The target is a CARD domain-containing protein from Euteleosteomorpha: VAERRLFSVRKEFIERVSNSVLKDLLDVLLENRVINSGEMESIQALPRADKARELIDSVRRKGNRACRILIHSFSKVDPFLCSSLLK

The starting binder is a nanobody, numbered sequentially along its chain: QVQLVESGGGLVRPGGSLRLSCAASGSLFSVILVGWYRQAPGKQRELVARIIGKSSRNYADSVKGRFTISRDNAKNAVYLQMNSLKPEDTAVYYCNAELYQGEIVEYWGQGTQVTVSS

All structures here are models, and the effects on binding are computed estimates that have not been tested experimentally.

## G53R

Mutation G53R in the binder's CDR2 lowers predicted affinity relative to the starting design. Gly53 only grazes target Asp27, Val28 and Glu31, so there may be too little room for arginine, despite the acidic neighbors. The variant cannot be placed reliably on the target, and the starting sequence remains the working design.

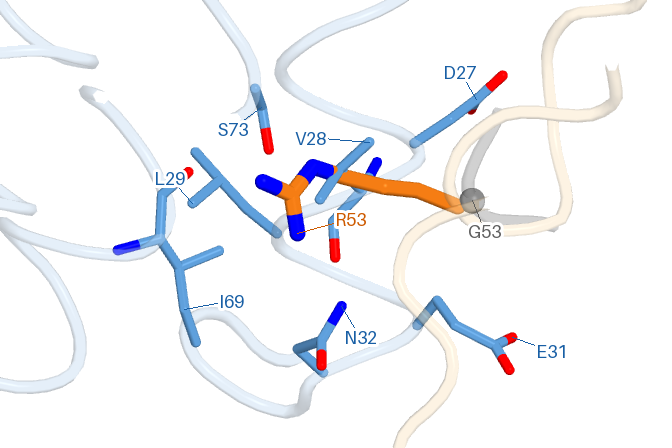
G53R laid onto the earlier design's pose, with the old residue in gray, the new side chain in orange and target residues, including Asp27, Val28 and Glu31, in blue. In every panel, a dashed line is a polar contact in that particular model; the text follows the consensus of the predictions, so the two can differ.

## S30E and I32P

With S30E and I32P in CDR1, engagement likely fades sharply. Binder Ser30 and Ile32 rest against target Asn32 and His72, respectively, whereas the variant has no dependable binding geometry. Proline may distort the loop, but its effect cannot be separated from that of the new charge.

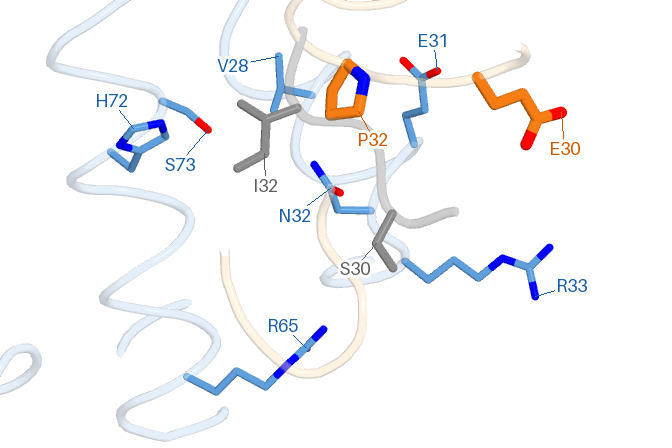
S30E and I32P near target Asn32 and His72.

## I32T, L33I and Y100R

If I32T, L33I and Y100R are made, predicted binding is much poorer. The original side chains meet target His72, Lys76 and the Arg65/Arg68/Ile69 patch, respectively. The new contacts are uncertain, although an arginine in CDR3 could be repelled by that basic patch.

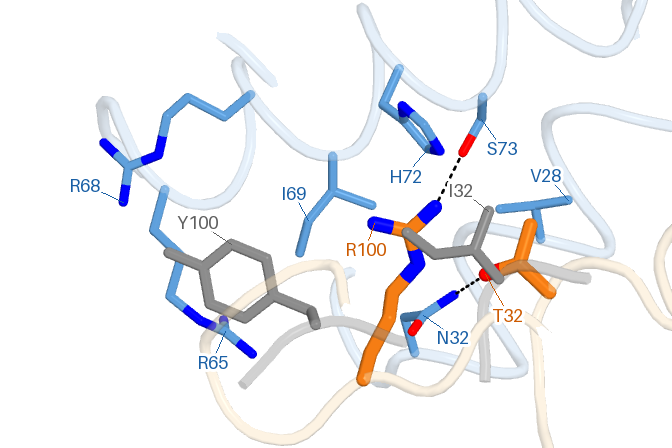
Y100R and I32T near target Arg65, Arg68, Ile69 and His72.

## V31Q, Y100W and I104N

Modeled engagement by the V31Q, Y100W and I104N variant wanes greatly. In the working design, the Val31 backbone hydrogen-bonds to target Asn32, Tyr100 hydrogen-bonds to target Arg68, and Ile104 leans on target His72. Bulk and polarity change together, and no trustworthy arrangement emerges to show which matters.

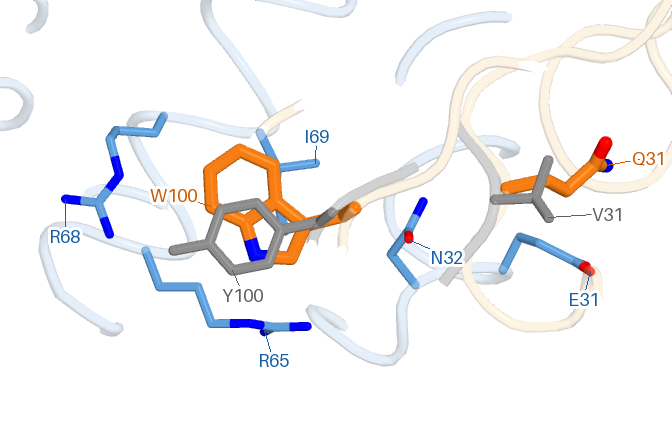
Y100W and V31Q near target Asn32, Arg65 and Arg68.

## Y100L

Y100L alone decreases predicted affinity. Leucine keeps the tyrosine's contacts with target Arg65 and Ile69 and adds Asn32, but loses both the packing and the hydrogen bond with Arg68. This suggests that hydrophobicity is not enough at this CDR3 position.

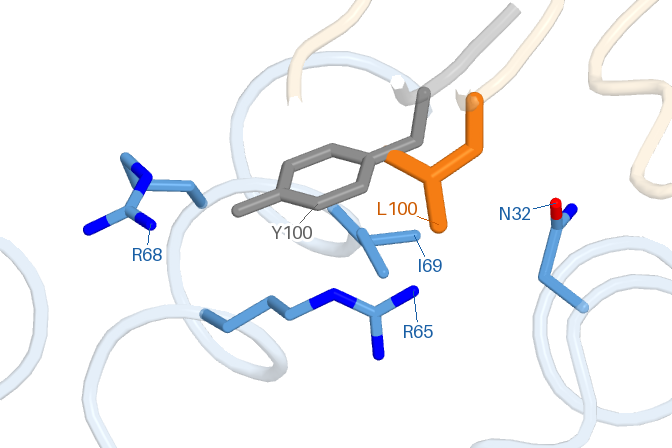
Y100L among target Asn32, Arg65, Arg68 and Ile69.

## S30V and I104R

The S30V and I104R variant's engagement likely falls steeply. The mutations remove a hydroxyl beside target Asn32 and put a charge where isoleucine meets target His72. Either could be costly, and the modeled complex is too uncertain to distinguish them.

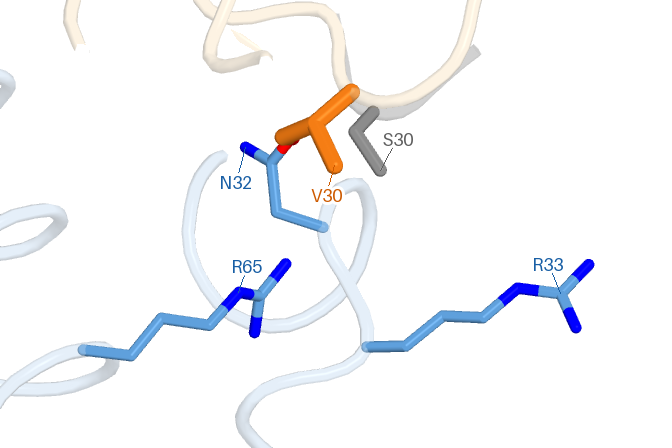
S30V near target Asn32, Arg33 and Arg65.

## L33F

If L33F is made in CDR1, binding is predicted to be better. Leucine reaches only target Lys76, while phenylalanine also covers Ser73 and Val77, so the broad ring probably fills this helical surface more completely. Binder Lys54 also gains a backbone hydrogen bond to target Asp27 and contact with target Leu30. L33F enters the working design.

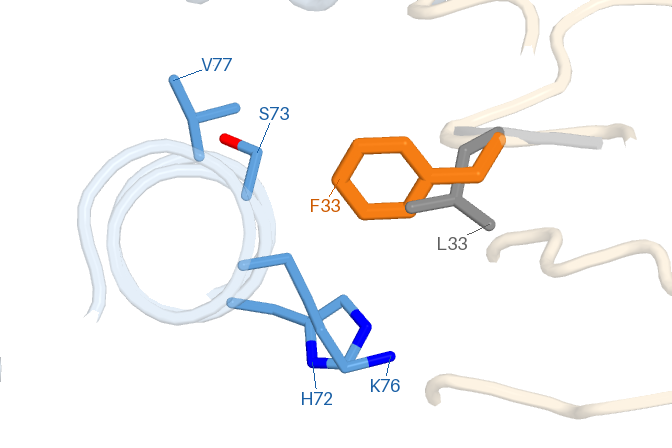
L33F beside target Ser73, Lys76 and Val77.

## S30R and F33N

Predicted engagement drops sharply with S30R and F33N. In the working design, Ser30 hydrogen-bonds to the backbone of target Glu31, and Phe33 covers target Ser73, Lys76 and Val77. Trading that ring for a small amide is a plausible cost, but the variant's placement is unresolved and arginine may contribute.

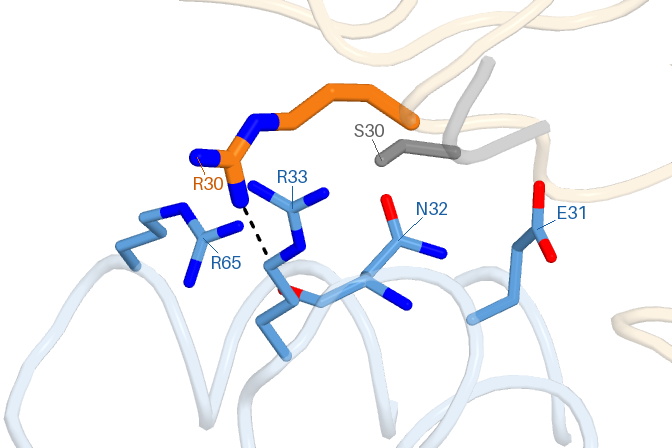
S30R near target Glu31, Asn32, Arg33 and Arg65.

## S30N

Variant S30N roughly matches the working design in predicted affinity. Like serine, asparagine touches target Asn32 and has a backbone-mediated hydrogen bond with Glu31, so the two polar residues appear interchangeable here. The working design keeps serine.

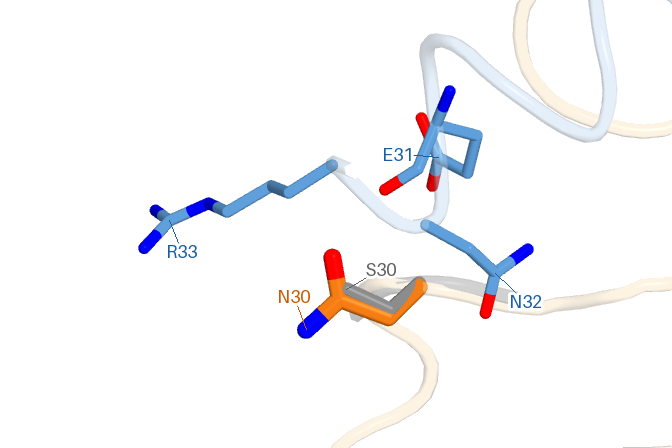
S30N beside target Glu31 and Asn32.

## I52W

The I52W variant's engagement likely intensifies. This CDR2 isoleucine contacts target Asp24 and Val77; tryptophan keeps both, adds Asp27 and Val28, and hydrogen-bonds to the Asp24 backbone. Binder Phe33 also reaches target Val28 and His72.

The wider packing apparently outweighs some losses: the binder's Lys54 contacts disappear, and its Arg50 loses a hydrogen bond to the backbone of target Lys76 while approaching that residue's like charge. I52W is carried forward.

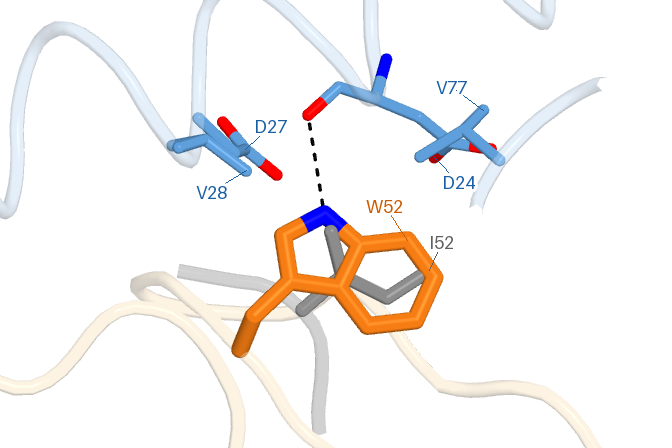
I52W among target Asp24, Asp27, Val28 and Val77.

## G53S and Y100I

With G53S and Y100I, binding is expected to be far poorer. The backbone of binder Gly53 hydrogen-bonds to target Glu31, and binder Tyr100 lies across target Arg65, Arg68 and Ile69. Crowding at the first site and lost reach at the second are both possible, but there is no reliable model of the new contacts.

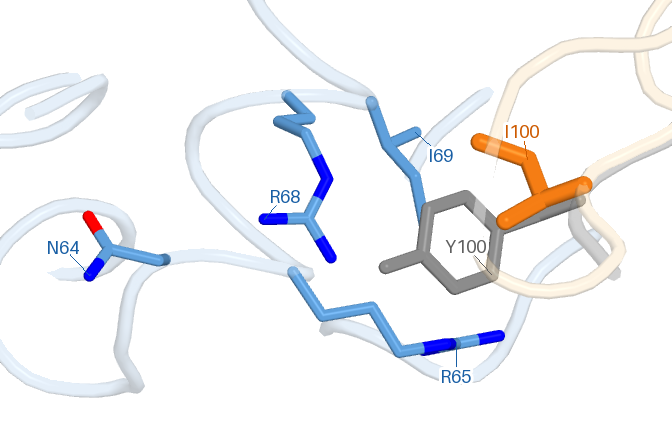
Y100I near target Arg65, Arg68 and Ile69.

## E98D

Modeled engagement by the E98D variant is essentially unchanged. The shorter CDR3 acid keeps its hydrogen bond to target His72 but loses the salt bridge to Lys76. Binder Glu106 and Arg50 now engage that lysine, while binder Val31, Gly53 and Ser56 lose hydrogen bonds. Gains and losses seem to cancel, and the variant is not adopted.

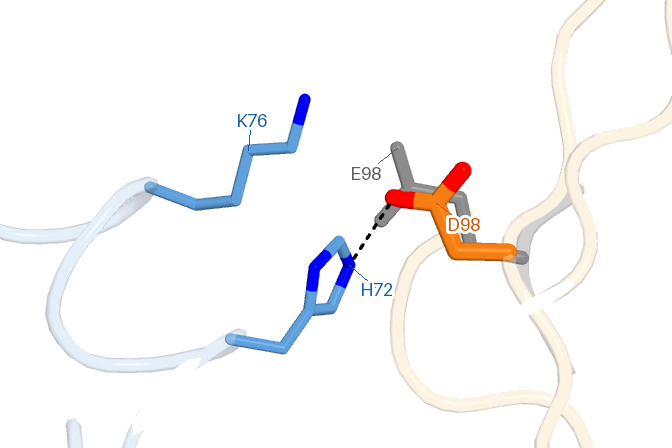
E98D beside target His72 and Lys76.

## S30N, V34L and E98D

Combining S30N, V34L and E98D increases predicted affinity, and all three join the working design. Binder Asn30 only brushes target Asn32, and position 34 makes no steady target contact as valine or leucine. Binder Asp98 again holds target His72 as Glu106 and Arg50 take up target Lys76, though bonds to target Glu31 and Asp24 are lost.

The contacts do not explain the gain. Leu34 might adjust the nanobody's internal packing, but it is not tested alone.

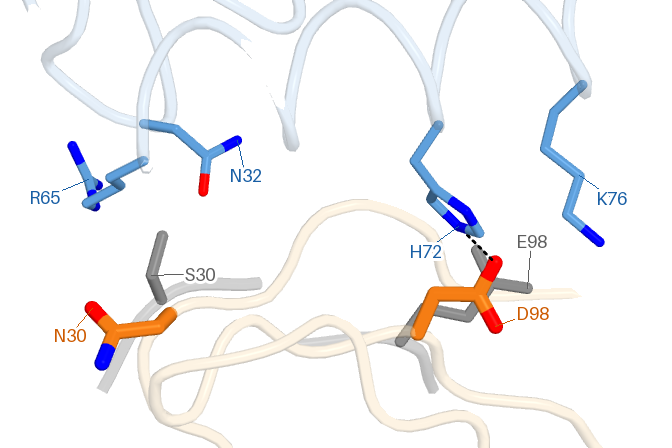
E98D and S30N with target Asn32, His72 and Lys76.

## F33I

The F33I variant's engagement likely fades severely. Phenylalanine spans target Val28, His72, Ser73, Lys76 and Val77, whereas isoleucine retains only Lys76. Binder Trp52 also loses target Asp27, and binder Glu106 loses its salt bridge. A branched aliphatic chain apparently cannot cover the same surface as the ring.

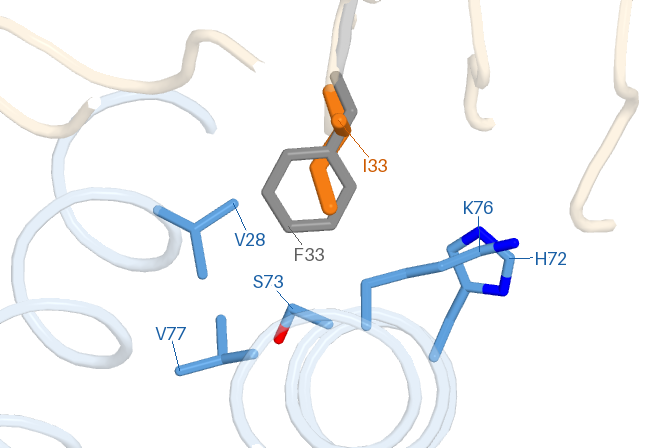
F33I among target Val28, His72, Ser73, Lys76 and Val77.

## S56Q

If S56Q is made in CDR2, predicted binding is poorer. Glutamine preserves serine's hydrogen bond to target Asp27 and adds packing there, while binder Asp98 gains a salt bridge to target Lys76. These contacts do not account for the decline, although ordering a longer, flexible side chain may carry a cost.

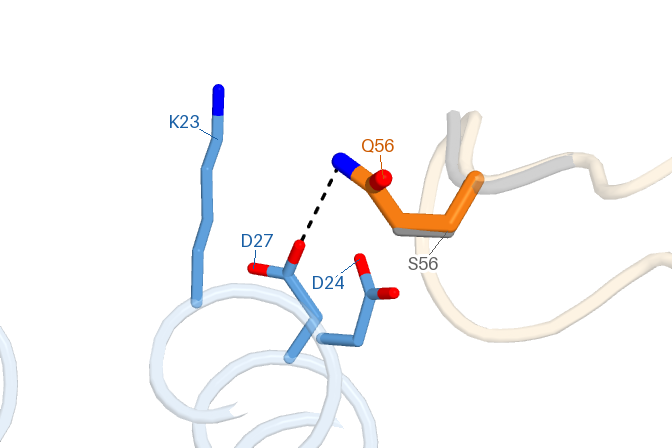
S56Q near target Lys23, Asp24 and Asp27.

## W52F and E103Y

Predicted engagement strengthens with W52F and E103Y, and both are kept. Binder Phe52 still contacts target Asp24 and Val28 but gives up Asp27 and tryptophan's hydrogen bond. In CDR3, residue 103 only skims target Arg68 before and after. A new hydrogen bond from binder Asn58 to target Asp24 and a salt bridge from binder Asp98 to target Lys76 may help, but neither mutation can be credited alone.

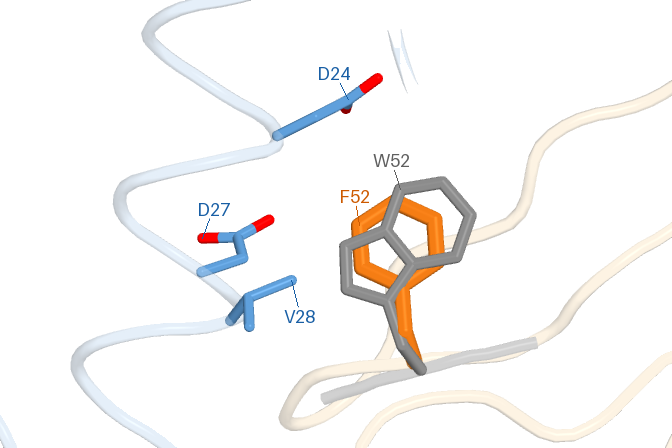
W52F beside target Asp24, Asp27 and Val28.

## Y100I

Variant Y100I has lower predicted affinity than the working design. Isoleucine keeps target Ile69 but exchanges Arg65 for Asn32, and the backbone of binder Gly102 loses its hydrogen bond to target Arg68. As with leucine, a shorter side chain seems to hold CDR3 less well against this patch.

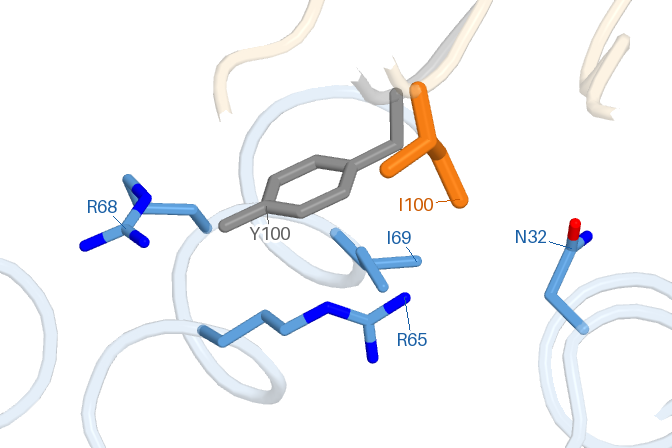
Y100I among target Asn32, Arg65, Arg68 and Ile69.

## I104F

The I104F variant's engagement likely weakens. Phenylalanine adds target Arg68 and Ile69 to isoleucine's contact with His72, but binder Phe33 and Glu106 both lose touch with that histidine. The larger side chain may gain its contacts at its neighbors' expense.

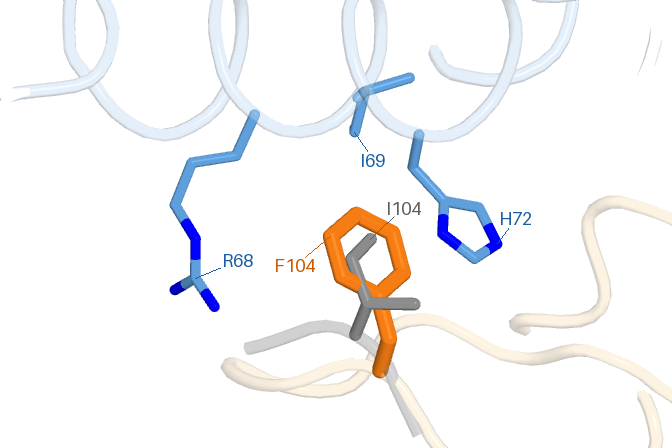
I104F beside target Arg68, Ile69 and His72.

## What the target favors

The best design overall is the W52F and E103Y variant. It differs from the start by S30N, L33F, V34L, I52F, E98D and E103Y, and is predicted to bind far better, with a confidently modeled interface.

Its sequence is: QVQLVESGGGLVRPGGSLRLSCAASGSLFNVIFLGWYRQAPGKQRELVARIFGKSSRNYADSVKGRFTISRDNAKNAVYLQMNSLKPEDTAVYYCNADLYQGYIVEYWGQGTQVTVSS

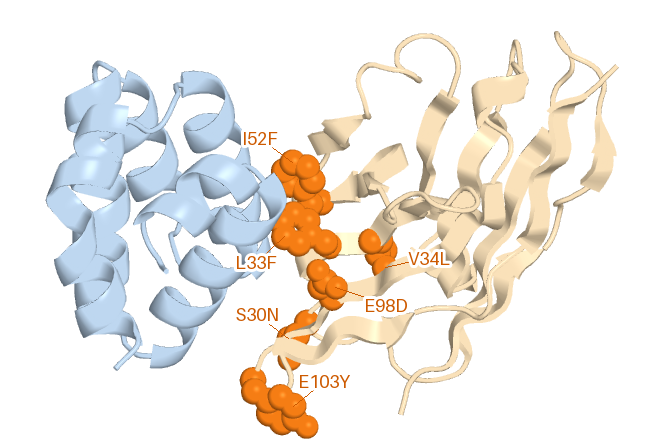
The final complex, with the target in pale blue, the binder in pale orange and side chains that differ from the start as orange spheres.

The predictions favor aromatic residues against the target's helices. Binder position 33 does best with phenylalanine, reaching from target Val28 to His72, Ser73, Lys76 and Val77. Position 52 suits tryptophan or, alongside Tyr103, phenylalanine over target Asp24 and Val28. Position 100 prefers tyrosine against target Arg65 and Ile69.

Around these rings, the models favor polar partners: binder Ser56 and Asn58 for target Asp27 and Asp24, and the binder's acidic Asp98 and Glu106 for target His72 and Lys76. Hydrogen bonds also join binder Arg50 to the backbone of target Lys76, and the binder's Gly102 backbone to target Arg68.

The predictions disfavor leucine or isoleucine at binder positions 33 and 100, and the larger side chains tried in place of Gly53, Ser56 and Ile104. Added bulk appears useful where it broadens the packing at positions 33 and 52, while extra contacts elsewhere do not by themselves improve predicted binding.